The site on this DUF5615 domain-containing protein from bacteria posed a problem of mixed chemistry. Aromatic and aliphatic side chains lay among acidic residues, amides and accessible backbone groups, spread over helices, strands and loops. A helical binder had to cover the nonpolar surface without leaving the neighbouring polar groups stripped of water and unpaired.

Target sequence: MLLDEDSQAKYLVNLLQAAGHDVVTVNLVGLMNRPDSVVLDYARQDQRVLLTRNCDDFHELHQTNPIHSGILAVYQNSDVAKNMSYQLIVKAIANLEAAEYKLNNQFVILNQWNY

Starting minibinder, 94 residues: LYKAFVKVAESLIDEVKDEDDKKHLKKQLNDLKELVEKDDGSRKSRRYILMMMVSLIPMILHFAKKNVDEKTYEEGAKKLEKLKKIAEKALKNN

All structures and outcomes came from computation, with a model's assessment of the interface standing in for measured binding. Each design was compared with its parent, the best design up to that point. At the start, binder helix 3 made most of the contacts, flanked by helices 2 and 4.

## Design 1: L35V

L35V outperformed the starting design in silico and became the parent. Neither leucine nor the smaller valine made steady target contact from this position in helix 2. Elsewhere, binder Tyr48 gained packing against target Ile109, while binder Met52 lost its packing against Ile109 and Gln112. The benefit may have come indirectly, through the way the helices settled together.

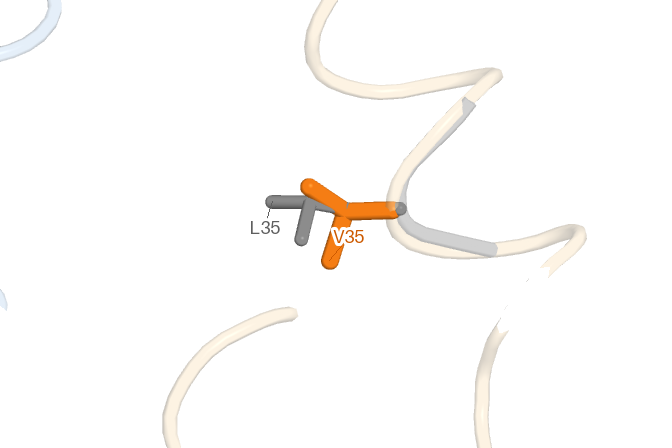
L35V, with the old side chain gray and the new one orange; target residues, blue in these close-ups, are too distant to appear here. The close-ups each come from a single predicted structure, whose polar contacts are dashed; the discussion ignores those that don't recur across predictions.

## Design 2: H24R

H24R performed on a par with the parent in silico and was not kept. In helix 2, both histidine and arginine packed against target Tyr115. Either can lay a flat group against an aromatic ring, which may explain the tolerance.

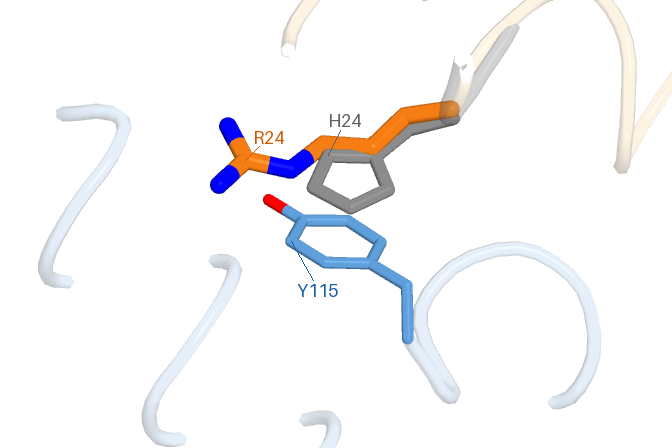
H24R beside target Tyr115.

## Design 3: Y48W

With Y48W, performance in silico was essentially unchanged, and the parent stood. Tryptophan in helix 3 kept tyrosine's contacts with target Tyr75 and Ile109 and also reached Cys55. However, binder Met51 lost its packing against target Cys55 and Phe107, so the larger ring seemed merely to redistribute contact between neighbours.

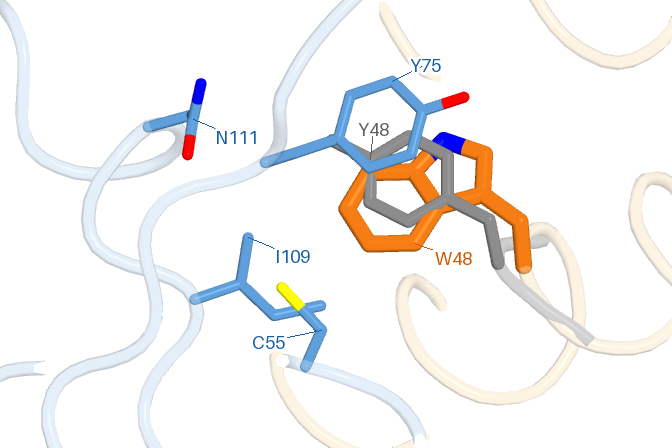
Y48W with target Cys55, Tyr75 and Ile109.

## Design 4: Q28L and R47S

Together, Q28L and R47S underperformed the parent in silico. In helix 2, Gln28 had packed against target Gln112 and hydrogen-bonded to its backbone, whereas leucine only grazed it. In helix 3, Arg47 had formed salt bridges with target Asp56 and Glu60, which the short, neutral serine could not replace. Either loss of polar pairing could have been responsible, and both changes were discarded.

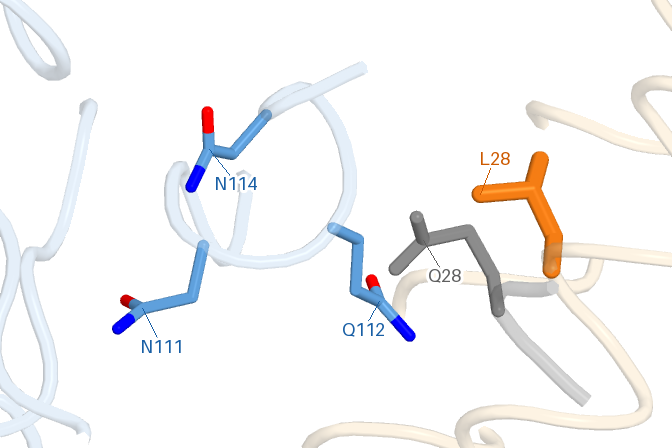
Q28L near target Asn111, Gln112 and Asn114.

## Design 5: K92R

K92R matched the parent in silico and was left behind. Lysine in helix 4 had rested against target Gln63, while arginine preserved the charge but hardly reached that residue. This peripheral contact apparently mattered little.

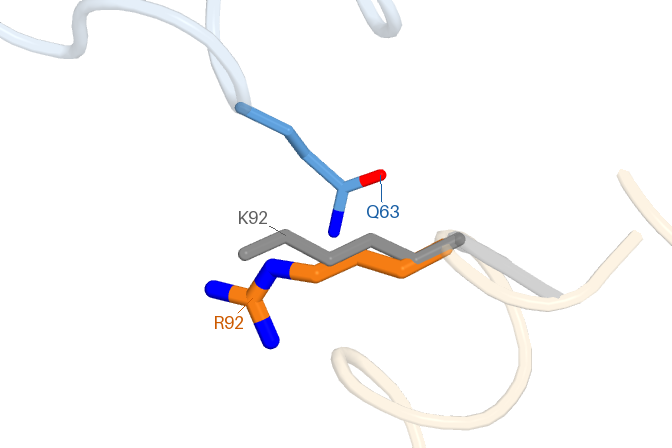
K92R beside target Gln63.

## Design 6: S55Y

S55Y made no appreciable difference in silico, so serine stayed. From the middle of helix 3, it had hydrogen-bonded to target Gln112 and the backbone of Ile109. Tyrosine instead hydrogen-bonded to target His59 and packed against His59, Phe107 and Ile109. Binder Tyr48, Met51 and Met59 each lost an interaction, suggesting that the ring's new contacts were offset by those given up.

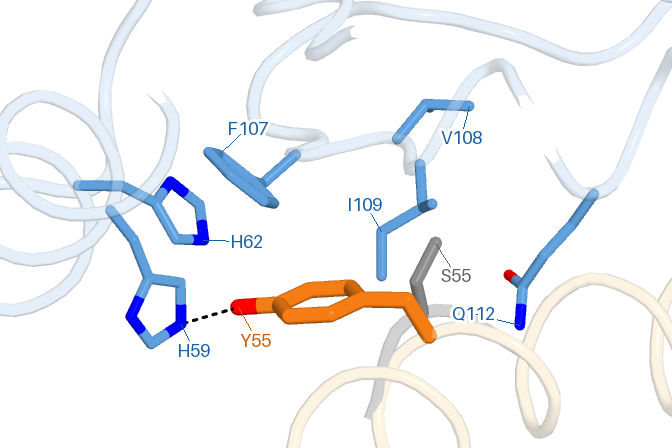
S55Y among target His59, Phe107, Ile109 and Gln112.

## Design 7: F63I

The F63I design underperformed in silico and was dropped. Phenylalanine in helix 3 had packed against target Ala99 and Trp113, but isoleucine found no steady partner. Hydrophobicity alone was apparently insufficient: the shorter, branched side chain probably lacked the reach and flat face of the ring.

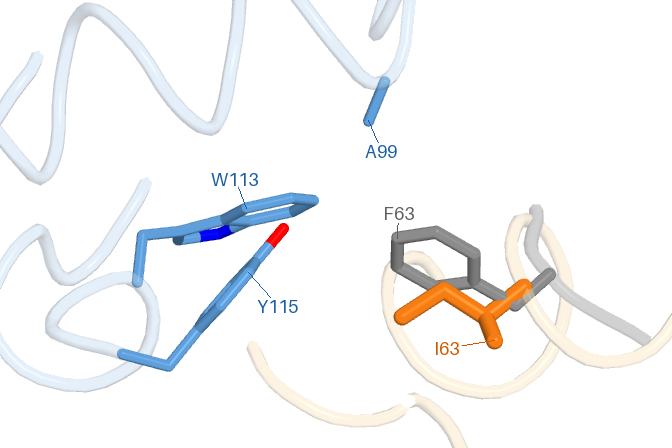
F63I with target Ala99, Trp113 and Tyr115.

## Design 8: M59Y

M59Y also underperformed the parent in silico and was not retained. Methionine in helix 3 had packed against target Gln112, Trp113 and Tyr115, with its backbone hydrogen-bonded to Tyr101. Tyrosine kept only the Gln112 and Trp113 contacts. A flexible, nonpolar chain probably fitted this aromatic cluster better than a rigid ring with a polar tip.

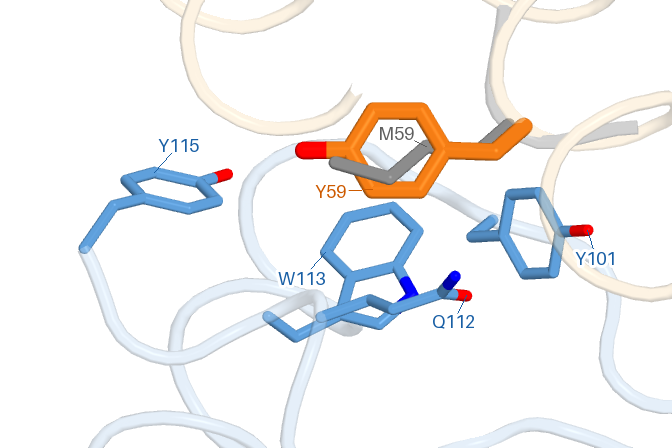
M59Y among target Tyr101, Gln112, Trp113 and Tyr115.

## Design 9: R47E and H62V

The parent was retained after R47E and H62V, both in helix 3, jointly underperformed it in silico. Glutamate lost arginine's salt bridges to target Asp56 and Glu60, as expected of a like charge, although binder Lys44 picked up Asp56. Valine still touched target Ala99 but lacked histidine's hydrogen bond to that residue's backbone and its packing against Tyr101. The cost could not be divided between the changes.

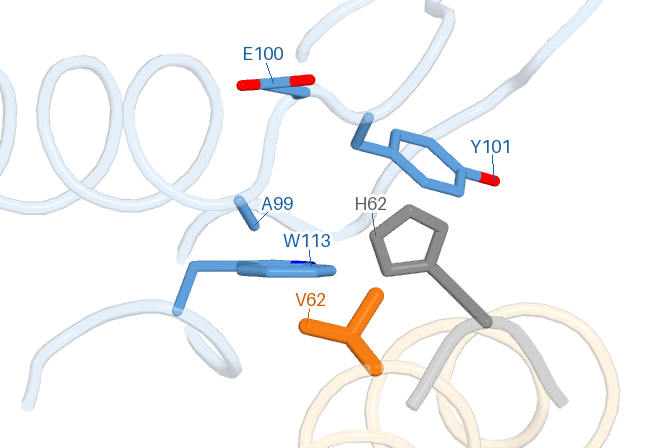
H62V with target Ala99, Tyr101 and Trp113.

## Design 10: M52V and V54A

Shortening two helix 3 side chains through M52V and V54A gave a design that underperformed in silico and was set aside. Position 52 kept its backbone hydrogen bond to target Gln112, and position 54 had no steady target contact before or after. These contacts did not explain the result. Binder Tyr48 did lose target Ile109, and poorer packing within the binder was also possible.

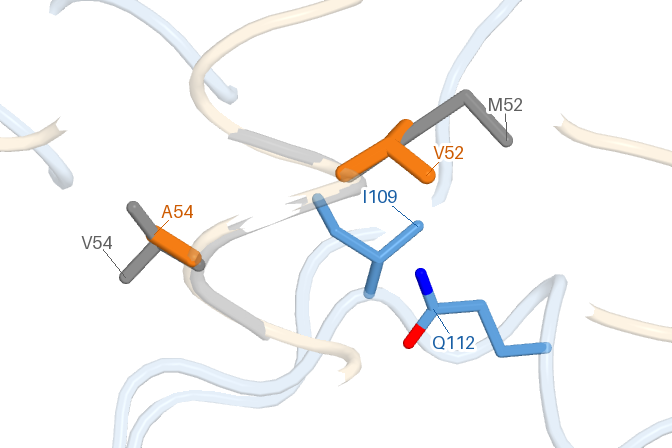
M52V and V54A near target Ile109 and Gln112.

## Design 11: R43K and L56K

R43K with L56K underperformed the parent by a wide margin in silico, and neither was kept. In helix 3, Arg43 had only brushed target Glu60, and lysine there made no steady contact. Lys56 packed against target Gln112, as leucine had, while binder Tyr48 and Met59 lost interactions. Placing a charge in a largely nonpolar part of the interface was a plausible cause, but L56K was not tested alone.

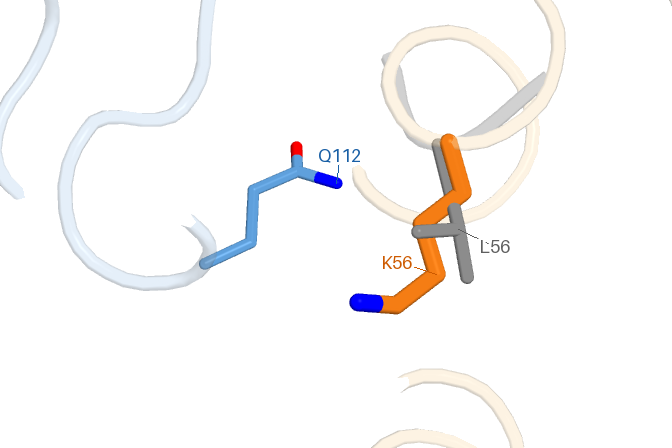
L56K beside target Gln112.

## Design 12: M51R

On its own, M51R underperformed in silico, leaving the parent in place. Methionine in helix 3 had packed against target Cys55, His59 and Phe107. Arginine formed a salt bridge with target Asp56 and hydrogen bonds to His59 and Tyr75, but gave up Cys55 and Phe107. Binder Arg47 also lost its own bridge to Asp56. The change thus appeared to sacrifice nonpolar packing for a charge pair the binder already had.

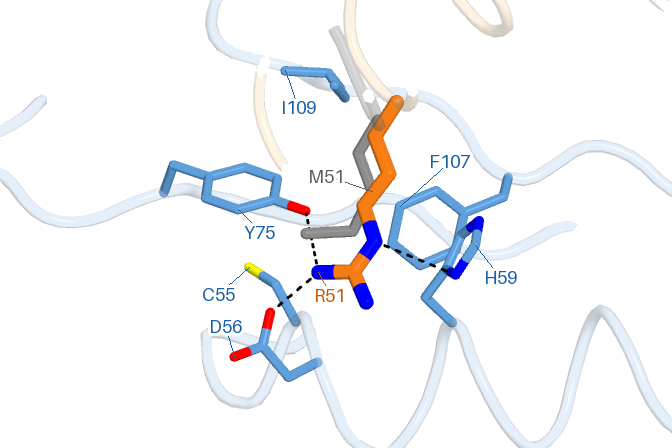
M51R among target Cys55, Asp56, His59, Tyr75 and Phe107.

## Design 13: Q28S

Q28S outperformed the parent in silico and was carried forward with L35V. Serine preserved the hydrogen bond to the backbone of target Gln112, though not glutamine's packing against that residue. The adjacent binder Lys27 gained a hydrogen bond to the backbone of target Asn114 and packing against Tyr115. A shorter donor may have let helix 2 sit closer while keeping a bond that the earlier leucine could not make.

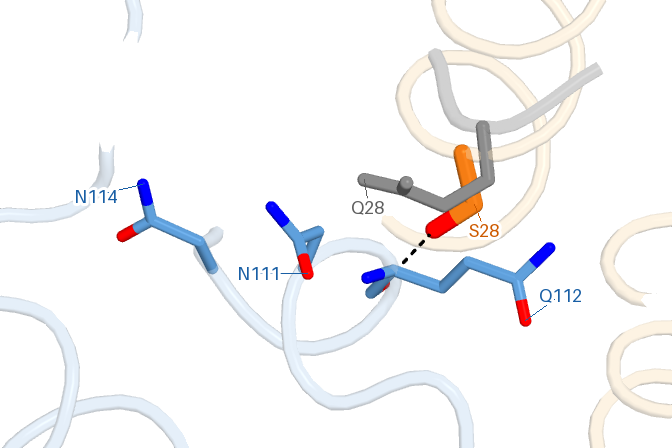
Q28S near target Asn111, Gln112 and Asn114.

## Design 14: M59D

Relative to the new parent, M59D underperformed severely in silico and was rejected. Methionine had packed against target Trp113 and Tyr115, but with aspartate the model could not place the binder reliably, so no new contacts could be assigned. A short carboxylate would be expected to fill this aromatic site poorly and to be costly to remove from water.

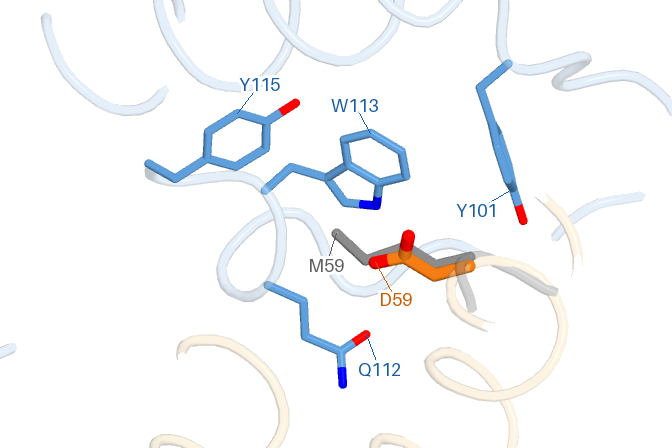
M59D with target Tyr101, Trp113 and Tyr115.

## Design 15: H24R

Tried on the parent now carrying Q28S, H24R again came out level in silico and was not adopted. Both side chains still packed against target Tyr115, so the new contacts made nearby by binder Lys27 had apparently created no preference between them.

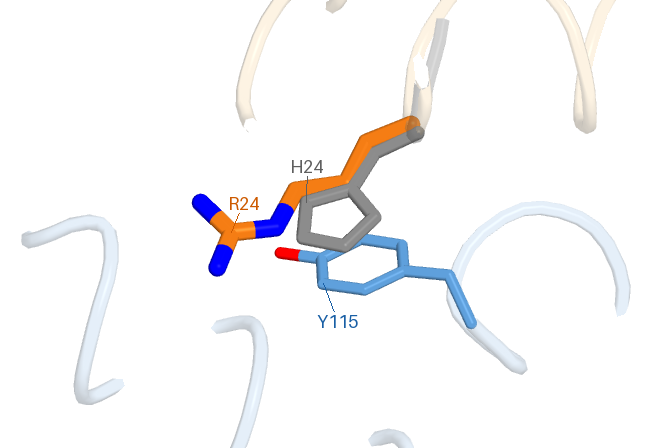
H24R next to target Tyr115.

## Design 16: H62M

H62M underperformed in silico, and histidine was retained. Methionine packed against target Tyr101 and Trp113 but lost both the packing against Ala99 and the hydrogen bond to its backbone. The earlier valine had also lacked that bond, suggesting that this position benefited from a polar group as well as bulk.

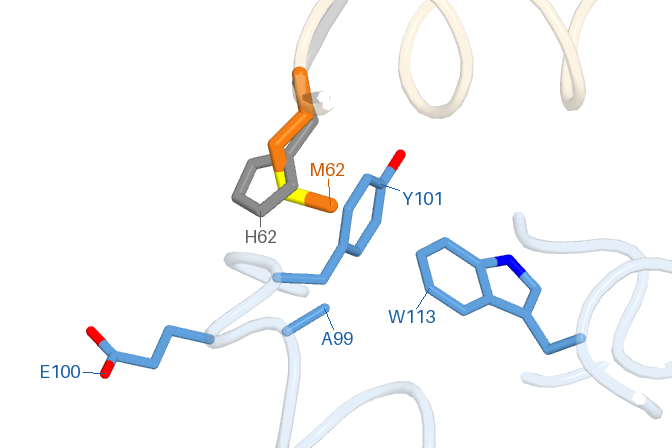
H62M with target Ala99, Tyr101 and Trp113.

## Design 17: M59Q and L91F

The combination of M59Q and L91F underperformed the parent in silico and went no further. Glutamine kept methionine's contact with target Trp113 but lost those with Tyr115 and Tyr101. In helix 4, phenylalanine retained leucine's packing against target His59 and added Glu60. A penalty for the polar amide would agree with the other replacements of binder Met59, although L91F could also have contributed.

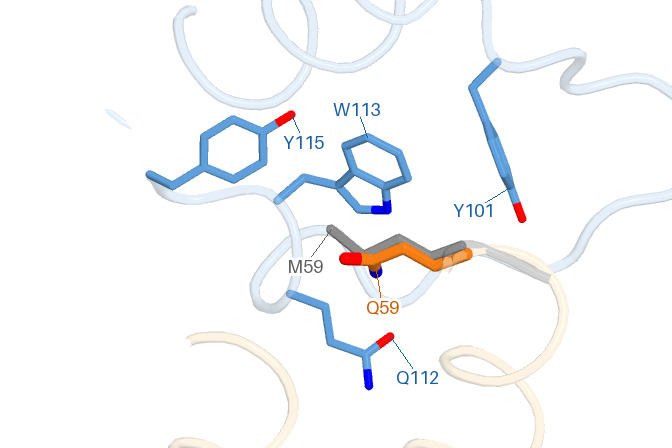
M59Q among target Tyr101, Trp113 and Tyr115.

## Design 18: K27G and Y48P

When K27G and Y48P were introduced together, the design underperformed in silico and was abandoned. Glycine lost lysine's contacts with target Asn114 and Tyr115. Proline kept tyrosine's contact with target Tyr75 but not Ile109, and binder Arg47 and Met51 lost target Glu60 and Phe107, respectively. Both new residues tend to destabilize helices, so distortion may have compounded the direct losses.

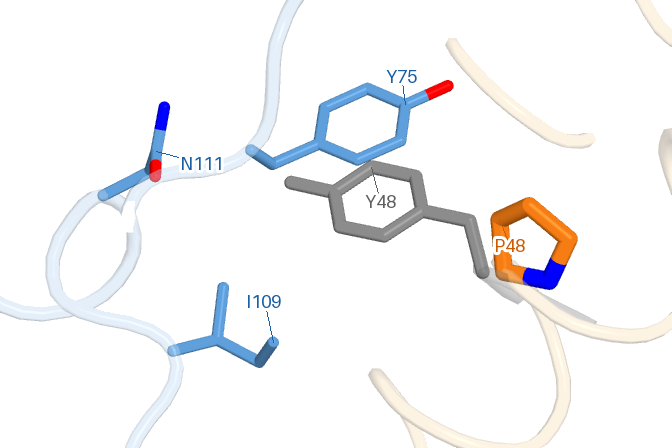
Y48P near target Tyr75 and Ile109.

## Design 19: Y48M and P58G

Y48M and P58G, both in helix 3, outperformed the parent in silico and were kept. Methionine retained tyrosine's contacts with target Tyr75 and Ile109 and added Cys55. Position 58 made only glancing contact as either proline or glycine. In helix 2, binder Ser28 gained packing against target Gln112, Val35 reached Tyr75, and Glu34 formed a salt bridge with Lys82. Binder Ser55 and Met59 lost hydrogen bonds to target Phe107 and Tyr101, respectively.

Tryptophan had also reached Cys55 without benefit, so that contact alone was an unlikely explanation. Methionine's flexibility or the removal of a mid-helix proline may have helped the binder settle, but neither change was isolated.

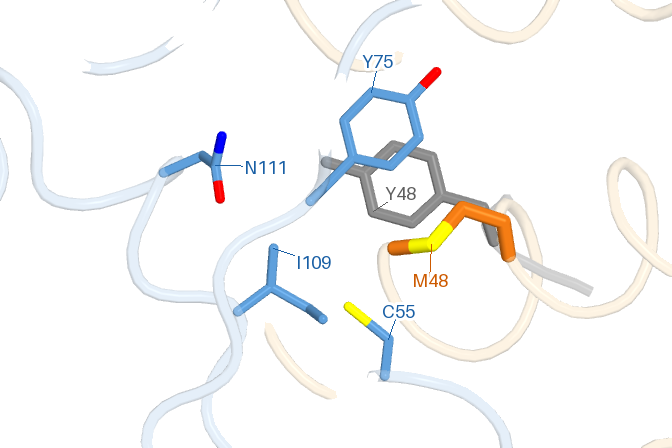
Y48M with target Cys55, Tyr75 and Ile109.

## The resulting design and the target's preferences

The best design overall carried Q28S, L35V, Y48M and P58G. It far outperformed the starting design in silico, and its interface was predicted with confidence.

Final sequence: LYKAFVKVAESLIDEVKDEDDKKHLKKSLNDLKEVVEKDDGSRKSRRMILMMMVSLIGMILHFAKKNVDEKTYEEGAKKLEKLKKIAEKALKNN

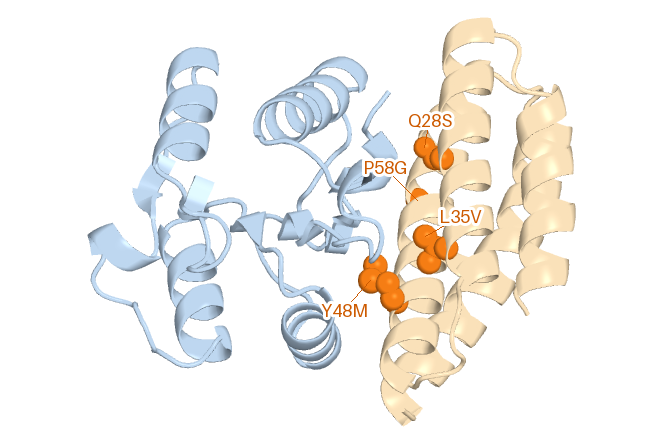
The final complex, with the target pale blue, the binder pale orange and the side chains that differ from the start as orange spheres.

The predictions favored an interface carried by helix 3, with two nonpolar patches. In one, flexible methionines at binder positions 48 and 51 covered target Cys55, Tyr75, Phe107 and Ile109. In the other, binder Met59 and the ring of Phe63 enclosed target Trp113, with Leu56 nearby against Gln112. Around these patches, the preferred designs had hydrogen-bond donors for the target backbone: histidine at binder position 62 for Ala99, a small serine at 28 for Gln112, and lysine at 27 for Asn114. They also kept arginine at 47 opposite target Asp56, although it was only ever replaced alongside another change. Binder positions 24, 55 and 92 tolerated the alternatives tried.

The predictions disfavored charge at binder positions 51 and 59, and probably 56, as well as a bulky ring at 59, loss of the ring at 63 and a purely nonpolar side chain at 62. Extra contacts brought no predicted gain when they displaced those of a neighbour, whereas the successful designs used smaller side chains that appeared to let the existing helices fit the target better.